# Antibody substitutions against a Dyadobacter plasmid stabilization protein

Target, a plasmid stabilization protein from Dyadobacter (possibly one domain of it): MALKIIWSPRALDNFQNVIAYLEESWDEQVIRTFVKRTEKIIKIVAEHPEIFRLVSKKRQIREAVITKHNLLIYKATDTHILLLAIFDTRQHPRRKRIF

Starting antibody Fv, numbered sequentially along each chain: VH: QVQLQQSAAELARPGASVKMSCKASGYIFAVFIIHWIKQRPGQGLEWIGYIFPAIGGTEYNQKFRDKTTLTADKSSSTAYMQLSSLTSEDSAVYYCARRRNAKNLLDYWGQGTLVTVSA VL: QAVVTQESALTTSPGETVTLTCRSSTGADFANNYVNWVQEKPDHLFTGLIGGTSNRIPGVPARFSGSLIGDKAALTITGAQTEDEAIYFCALIPHFGAVFGGGTKLTVL

Structure prediction before any mutation:
Amino acid sequence: MALKIIWSPRALDNFQNVIAYLEESWDEQVIRTFVKRTEKIIKIVAEHPEIFRLVSKKRQIREAVITKHNLLIYKATDTHILLLAIFDTRQHPRRKRIF
Amino acid sequence: QVQLQQSAAELARPGASVKMSCKASGYIFAVFIIHWIKQRPGQGLEWIGYIFPAIGGTEYNQKFRDKTTLTADKSSSTAYMQLSSLTSEDSAVYYCARRRNAKNLLDYWGQGTLVTVSA
Amino acid sequence: QAVVTQESALTTSPGETVTLTCRSSTGADFANNYVNWVQEKPDHLFTGLIGGTSNRIPGVPARFSGSLIGDKAALTITGAQTEDEAIYFCALIPHFGAVFGGGTKLTVL
Repeated sequence: MALKIIWSPRALDNFQNVIAYLEESWDEQVIRTFVKRTEKIIKIVAEHPEIFRLVSKKRQIREAVITKHNLLIYKATDTHILLLAIFDTRQHPRRKRIF
Repeated sequence: QVQLQQSAAELARPGASVKMSCKASGYIFAVFIIHWIKQRPGQGLEWIGYIFPAIGGTEYNQKFRDKTTLTADKSSSTAYMQLSSLTSEDSAVYYCARRRNAKNLLDYWGQGTLVTVSA
Repeated sequence: QAVVTQESALTTSPGETVTLTCRSSTGADFANNYVNWVQEKPDHLFTGLIGGTSNRIPGVPARFSGSLIGDKAALTITGAQTEDEAIYFCALIPHFGAVFGGGTKLTVL
């Protein structure tokens, strides 16, 4: 009964940027962990779209924690899950972790 | 140590389909995009598309969207490209190349798979 | 869809500095897009040289460098060697898509 997952361009770009950041630190195991956690959360969302916190009741937008630093923003429709974004919870311009 | 080993040359008839492979080693396969590129004799390179194995996400050049299917098997660290409804225009060498996510570097290329379509 | 244009052929001599260029037909700003340079040697041997416009891939000789010159991307070979005789492709590789140039045949005599 899992809904189909559709990645918006923004969410895909966010995901790739997290991985690109982790590539620069050469932390291969952290990359693997992040990807596995993302996959796990997306599977849960596909099977139980209502399980995570509602952040916009009008637009039916929800958030799920991937890691302490990354949130998955999504919207469920009758037919699919639209992945809207992956936010870094520490984000501000020129963040120290980007160095 | 990073290697992309592509499958052997294919000889096919018009209208058939072929599926070629690109087996990766020496890195975490799932987290790097694999691009597929076509080179016809005496021609430059044409971008076909890419796959992001971790999420199964694909992007295709519009020219190839109805011609190609890109898939990946994370357990075997192998990317696949299927070409359908073959014509003589599909006779070419096909490459896989790894793209790093940082700065979109195409750092490692496979050796190519020759496809020959003949009546 | 952008068209990427390169010189069809260039000739140089061992020890000389040669610059290959890459231009987009749409006037796209290469500063906002990542440029790759790829070398093709005989028997379809492809090797990545430069990515991110100027980042030399590990193991690539220091004589290869990438830059922007005006509205063009450039690959410069400082002190060309006979082994550098090859076809060089530039590619515009944003996050979504890719466009390859037609390639420059470099002859080293």

All structures and binding outcomes here are computer predictions, not measurements.

## CDR-H2 and the CDR3 loops

Problem, round 1: H:Tyr50, in CDR-H2, grazes the target's Leu12 (H: and L: mark the antibody's heavy and light chains; unprefixed residues are the target's). What does H:Y50D do?

Solution: It scores level with the starting design, which stays. Aspartate makes no steady contact and H:Ile55 picks up Leu12, so the ring seems dispensable.

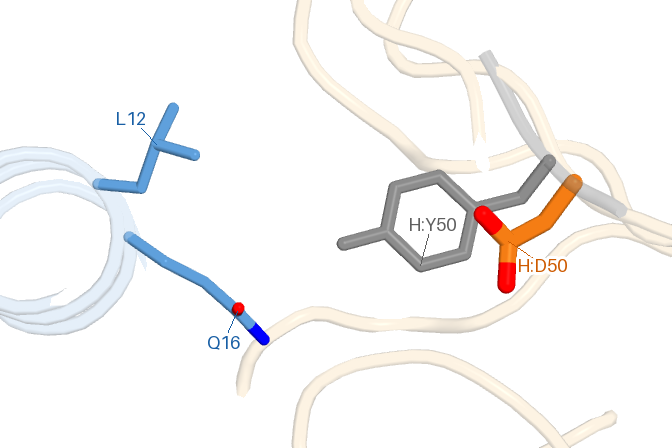
H:Y50D near Leu12 and Gln16, with the old side chain gray, the new one orange and target residues blue. Throughout, dashed lines are the polar contacts of just the one model drawn; only those that persist from model to model count as bonds in the text.

Problem, round 2: H:Asn101, in CDR-H3, rests against Ile19 and Ala20 and hydrogen-bonds to Glu23. How does H:N101T fare?

Solution: The result is a tie. Threonine gives up the Glu23 bonds, and H:Arg100 loses its salt bridge there. Fitting against Gln16, Ile19 and Ala20 may compensate.

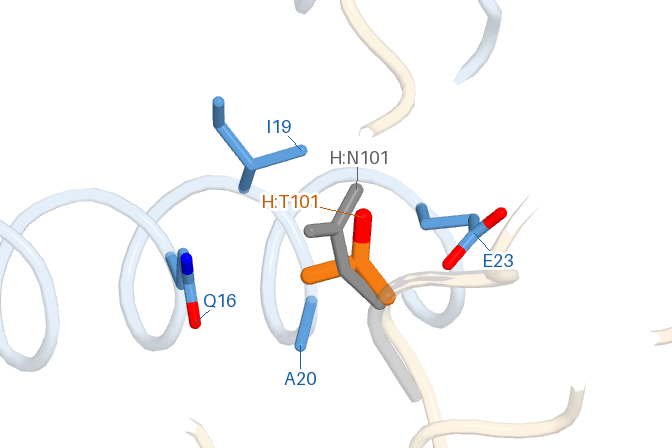
H:N101T with Gln16, Ile19, Ala20 and Glu23.

Problem, round 3: What if H:N101R puts a positive charge at that same spot by Ile19, Ala20 and Glu23?

Solution: It scores below the best design so far. No reliable binding arrangement emerges; arginine may be too long for a place that suits asparagine and threonine.

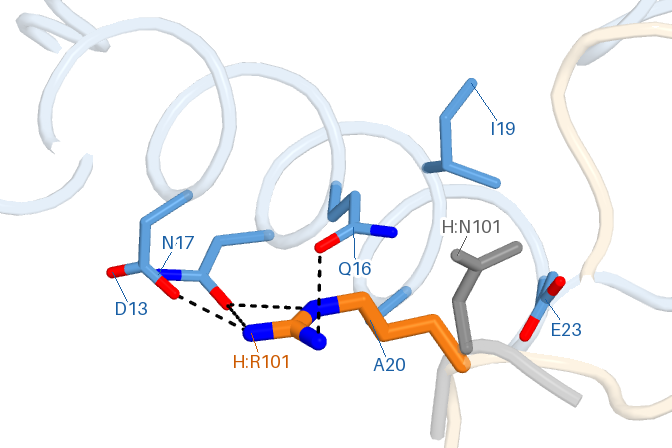
H:N101R with Asp13, Gln16, Asn17, Ile19, Ala20 and Glu23.

Problem, round 4: L:His95, in CDR-L3, hydrogen-bonds to Asp13. What comes of L:H95R?

Solution: The standing barely moves. Arginine forms a salt bridge with Asp13, but neighboring L:Phe96 leaves Pro9 and Leu12, perhaps cancelling the gain.

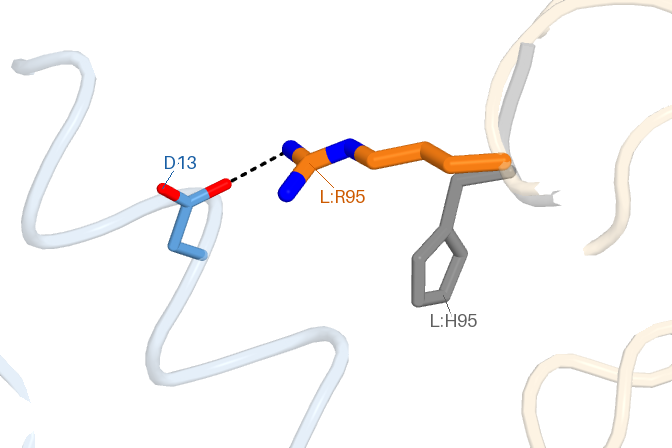
L:H95R beside Asp13, with the old binder laid onto the new pose.

## CDR-H1 and CDR-H3

Problem, round 5: H:Tyr27, in CDR-H1, has no steady target contact. Does H:Y27F matter?

Solution: It scores about even with the best design so far. Phenylalanine only brushes Glu28, suggesting the lost hydroxyl did little.

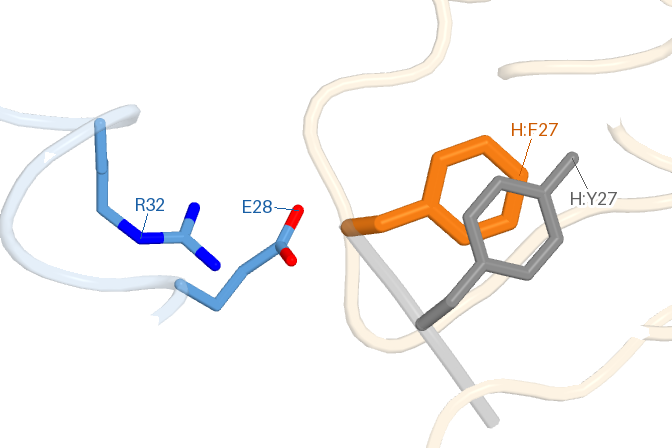
H:Y27F near Glu28 and Arg32.

Problem, round 6: What happens when H:Y27K replaces that idle tyrosine with a positive residue?

Solution: The designs tie. Lysine lies against Glu28 and gains a backbone hydrogen bond with Arg32, possibly offset by weaker engagement of Glu23 through H:Phe32 and H:Asn101.

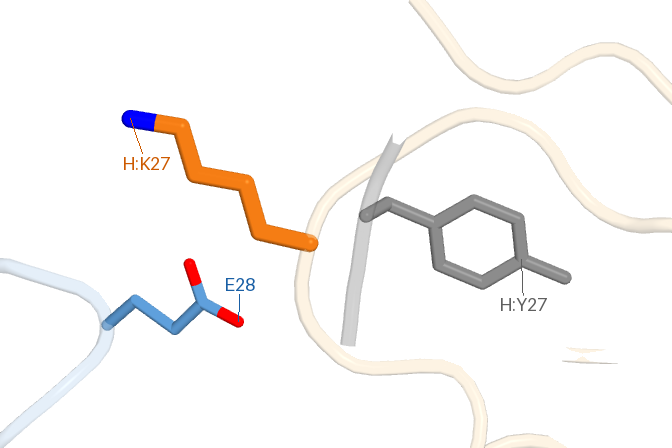
H:Y27K beside Glu28.

Problem, round 7: H:Ala102, in CDR-H3, skims Ala20, Glu23 and Glu24. How does the bulkier H:A102L compare?

Solution: It scores neither above nor below the best design so far. Leucine settles against Ala20 and Glu24, but this partly charged surface probably offers little reward for a hydrophobic group.

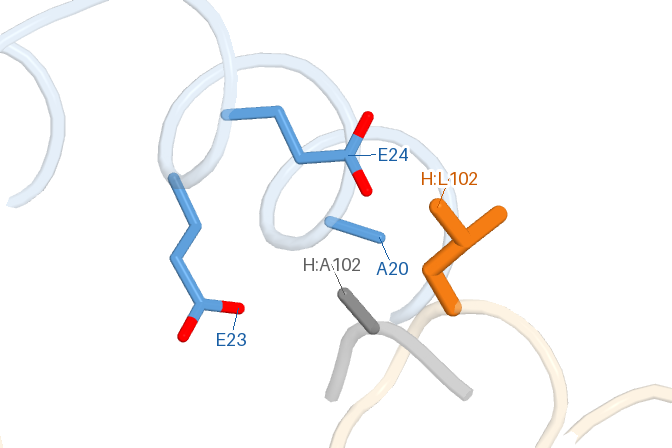
H:A102L with Ala20, Glu23 and Glu24.

Problem, round 8: Back at H:Tyr27, which lacks a steady partner, what does H:Y27D do?

Solution: It comes out level, although aspartate sits near the like-charged Glu28 and two CDR-L3 contacts disappear. With aromatic, positive and negative residues all tolerated, this position looks peripheral.

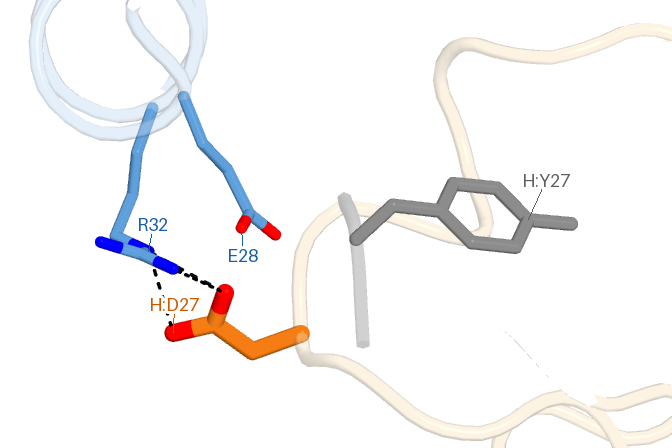
H:Y27D near Glu28 and Arg32, with the old binder laid onto the new pose.

Problem, round 9: H:Asn101 still meets Ile19, Ala20 and Glu23. How does H:N101K turn out?

Solution: It scores below the best design so far, still the starting design. As with arginine, the placement is uncertain, which suggests a long, positive side chain fits poorly here despite the nearby glutamate.

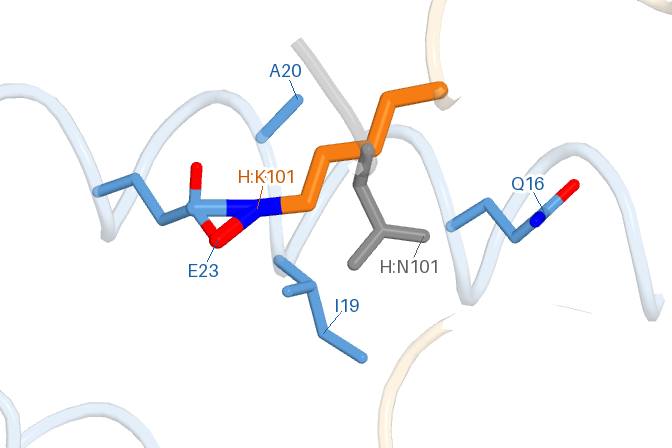
H:N101K with Gln16, Ile19, Ala20 and Glu23.

## CDR-H2, CDR-L2 and CDR-H1

Problem, round 10: H:Ile55, in CDR-H2, leans on Trp7 and Phe15. What is the effect of H:I55F?

Solution: It scores far above the starting design and is carried forward. The ring keeps both partners and reaches Thr38, Glu39 and Ile42, probably filling a largely hydrophobic patch between a strand and two helices. CDR-H3 also changes partners, gaining hydrogen bonds to Gln16 and losing the H:Arg100 salt bridge and H:Asn101 backbone bond to Glu23.

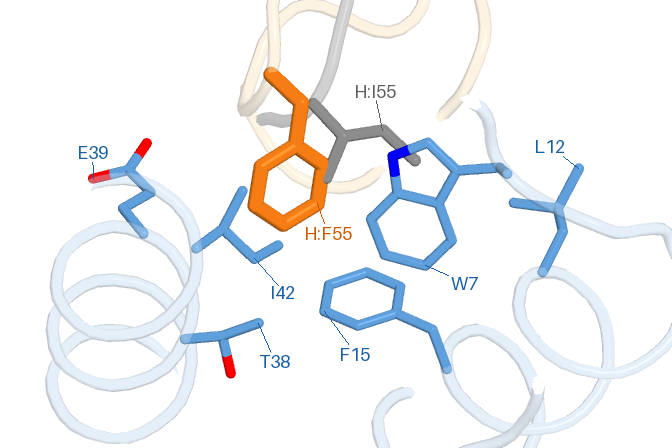
H:I55F among Trp7, Leu12, Phe15, Thr38, Glu39 and Ile42.

Problem, round 11: L:Ile57, in CDR-L2, makes no steady contact with the target. What does L:I57N change?

Solution: The variant scores above the best design so far and takes its place. Asparagine has no steady partner either, so the contacts do not explain the gain.

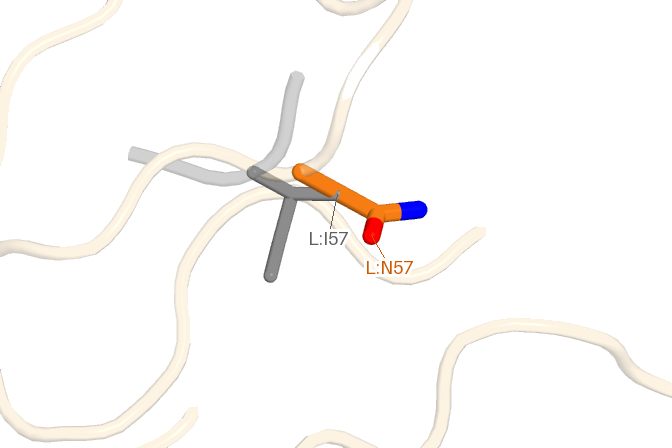
L:I57N, with no target residue close enough to be drawn.

Problem, round 12: H:Val31, in CDR-H1, nestles against Ile19 and Val35. How does H:V31I fare?

Solution: It scores below the best design so far and is dropped. Isoleucine keeps Val35 but trades Ile19 for the target's Ile31, while H:Ile33 loses Leu12 and H:Asn104 loses its Gln16 bond. The extra carbon may nudge a snug fit out of place.

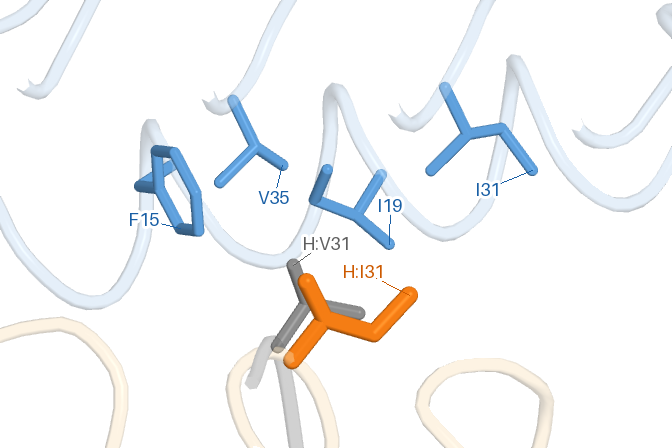
H:V31I with the target's Phe15, Ile19, Ile31 and Val35.

## The loops facing the target's Trp7 to Glu24

Problem, round 13: H:Ala102 now just grazes Ala20, and L:Phe96 covers Ser8, Pro9 and Leu12. What do H:A102R and L:F96Y do together?

Solution: The pair scores level with the best design so far and is not kept. Arginine touches Ala20 and forms a salt bridge with Glu24; tyrosine hydrogen-bonds to the Trp7 backbone but lets go of Leu12. Their separate effects are unknown.

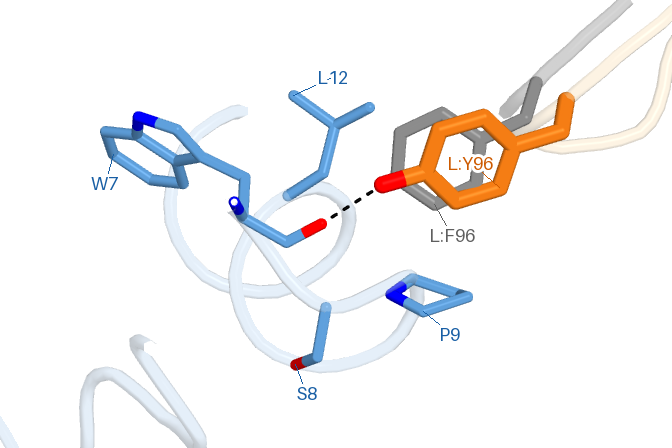
L:F96Y with Trp7, Ser8, Pro9 and Leu12.

Problem, round 14: H:Arg100, in CDR-H3, now makes only glancing contact with Gln16. What follows from H:R100Y?

Solution: The design scores far below the best design so far. Tyrosine merely brushes Gln16 and Ala20, and both H:Arg99 and H:Asn101 lose their hydrogen bonds to Gln16. Arginine may help position the loop, or supply a useful charge near Glu23 and Glu24.

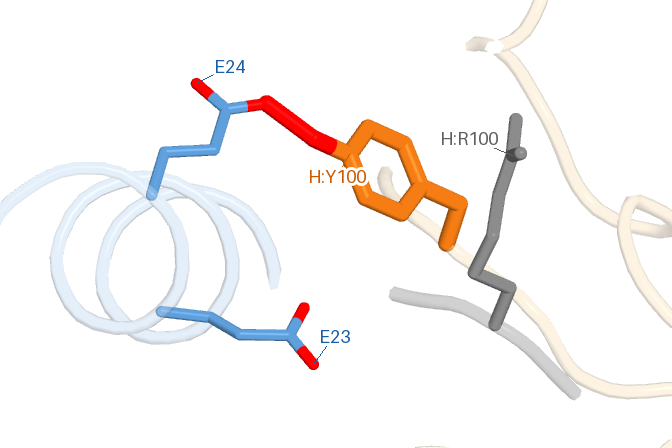
H:R100Y near Glu23 and Glu24.

Problem, round 15: What does H:A102P do to the alanine that grazes Ala20?

Solution: It lands far below the best design so far. Proline only skims Asn17, and H:Asn101 loses Ile19 and its backbone bond to Gln16; a restored H:Arg100 salt bridge to Glu23 does not rescue the design. Since larger residues were tolerated here, proline's rigid backbone and missing amide hydrogen are the likely cause.

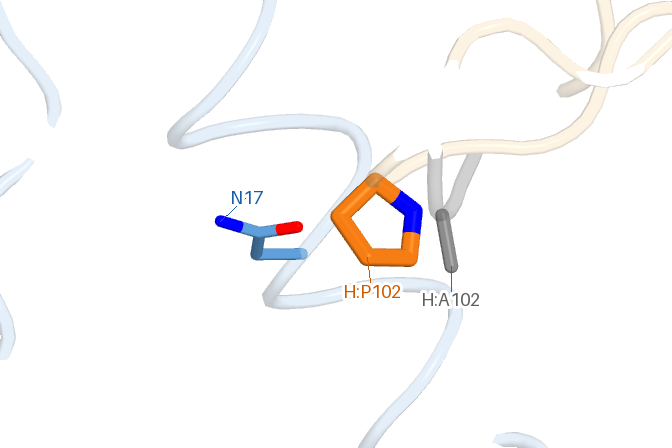
H:A102P near Asn17, with the old binder laid onto the new pose.

Problem, round 16: H:Phe32, in CDR-H1, rests on Glu23, while H:Gly57, in CDR-H2, has no steady contact. How do H:F32H and H:G57H fare together?

Solution: They score far above the best design so far, and both are kept. H:His32 hydrogen-bonds to Glu23, plausibly a better match for a carboxylate than a nonpolar ring, and H:His57 lies against Trp7. H:Val31 also regains the target's Ile31, and H:Asn101 regains Ala20. Neither substitution is tested alone, so the credit cannot be divided.

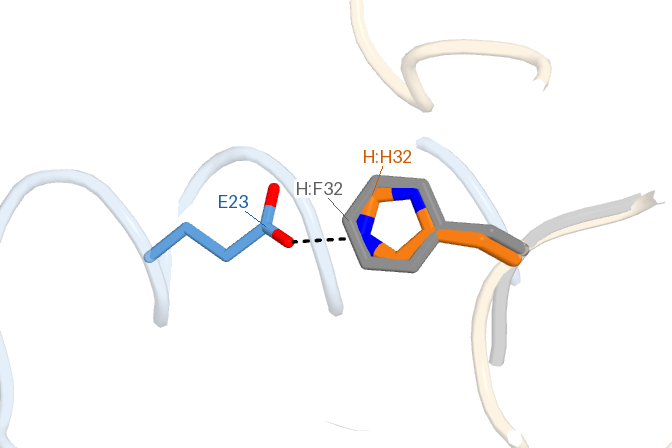
H:F32H beside Glu23.

## The whole interface

The overall best design carries H:I55F, L:I57N, H:F32H and H:G57H. It scores far above the start, and its interface is predicted with confidence.

Its sequence: VH: QVQLQQSAAELARPGASVKMSCKASGYIFAVHIIHWIKQRPGQGLEWIGYIFPAFGHTEYNQKFRDKTTLTADKSSSTAYMQLSSLTSEDSAVYYCARRRNAKNLLDYWGQGTLVTVSA VL: QAVVTQESALTTSPGETVTLTCRSSTGADFANNYVNWVQEKPDHLFTGLIGGTSNRNPGVPARFSGSLIGDKAALTITGAQTEDEAIYFCALIPHFGAVFGGGTKLTVL

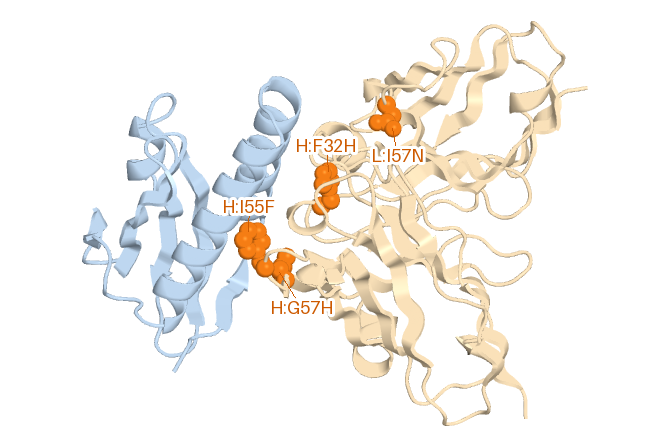
The final complex, with the target pale blue, the binder pale orange and side chains that differ from the start as orange spheres.

The predictions favor aromatic cover for the target's hydrophobic face. The clearest case is H:Phe55, spanning Trp7, Phe15, Thr38, Glu39 and Ile42. Around it, H:Phe52 meets Leu12 and Phe15, H:His57 meets Trp7, and L:Phe96 covers Trp7, Ser8, Pro9 and Leu12. Against Ile19, Ile31 and Val35, the compact H:Val31 is preferred to isoleucine.

The polar residues are modelled with matching partners. Gln16 hydrogen-bonds with H:Arg99, H:Asn104 and the H:Asn101 backbone, Glu23 with H:His32, and Asp13 with L:His95, while H:Lys74 forms a salt bridge with Glu39. Away from the interface, L:Asn57 is favored for no evident reason.

In CDR-H3, the predictions favor keeping H:Arg100 and a small polar residue at H:101, and avoiding tyrosine at H:100, arginine or lysine at H:101, and proline at H:102. Variants adding salt bridges to Asp13 or Glu24, or changing H:27, bring no predicted gain. This target appears to want a well-filled hydrophobic patch, bordered by an undisturbed set of hydrogen bonds.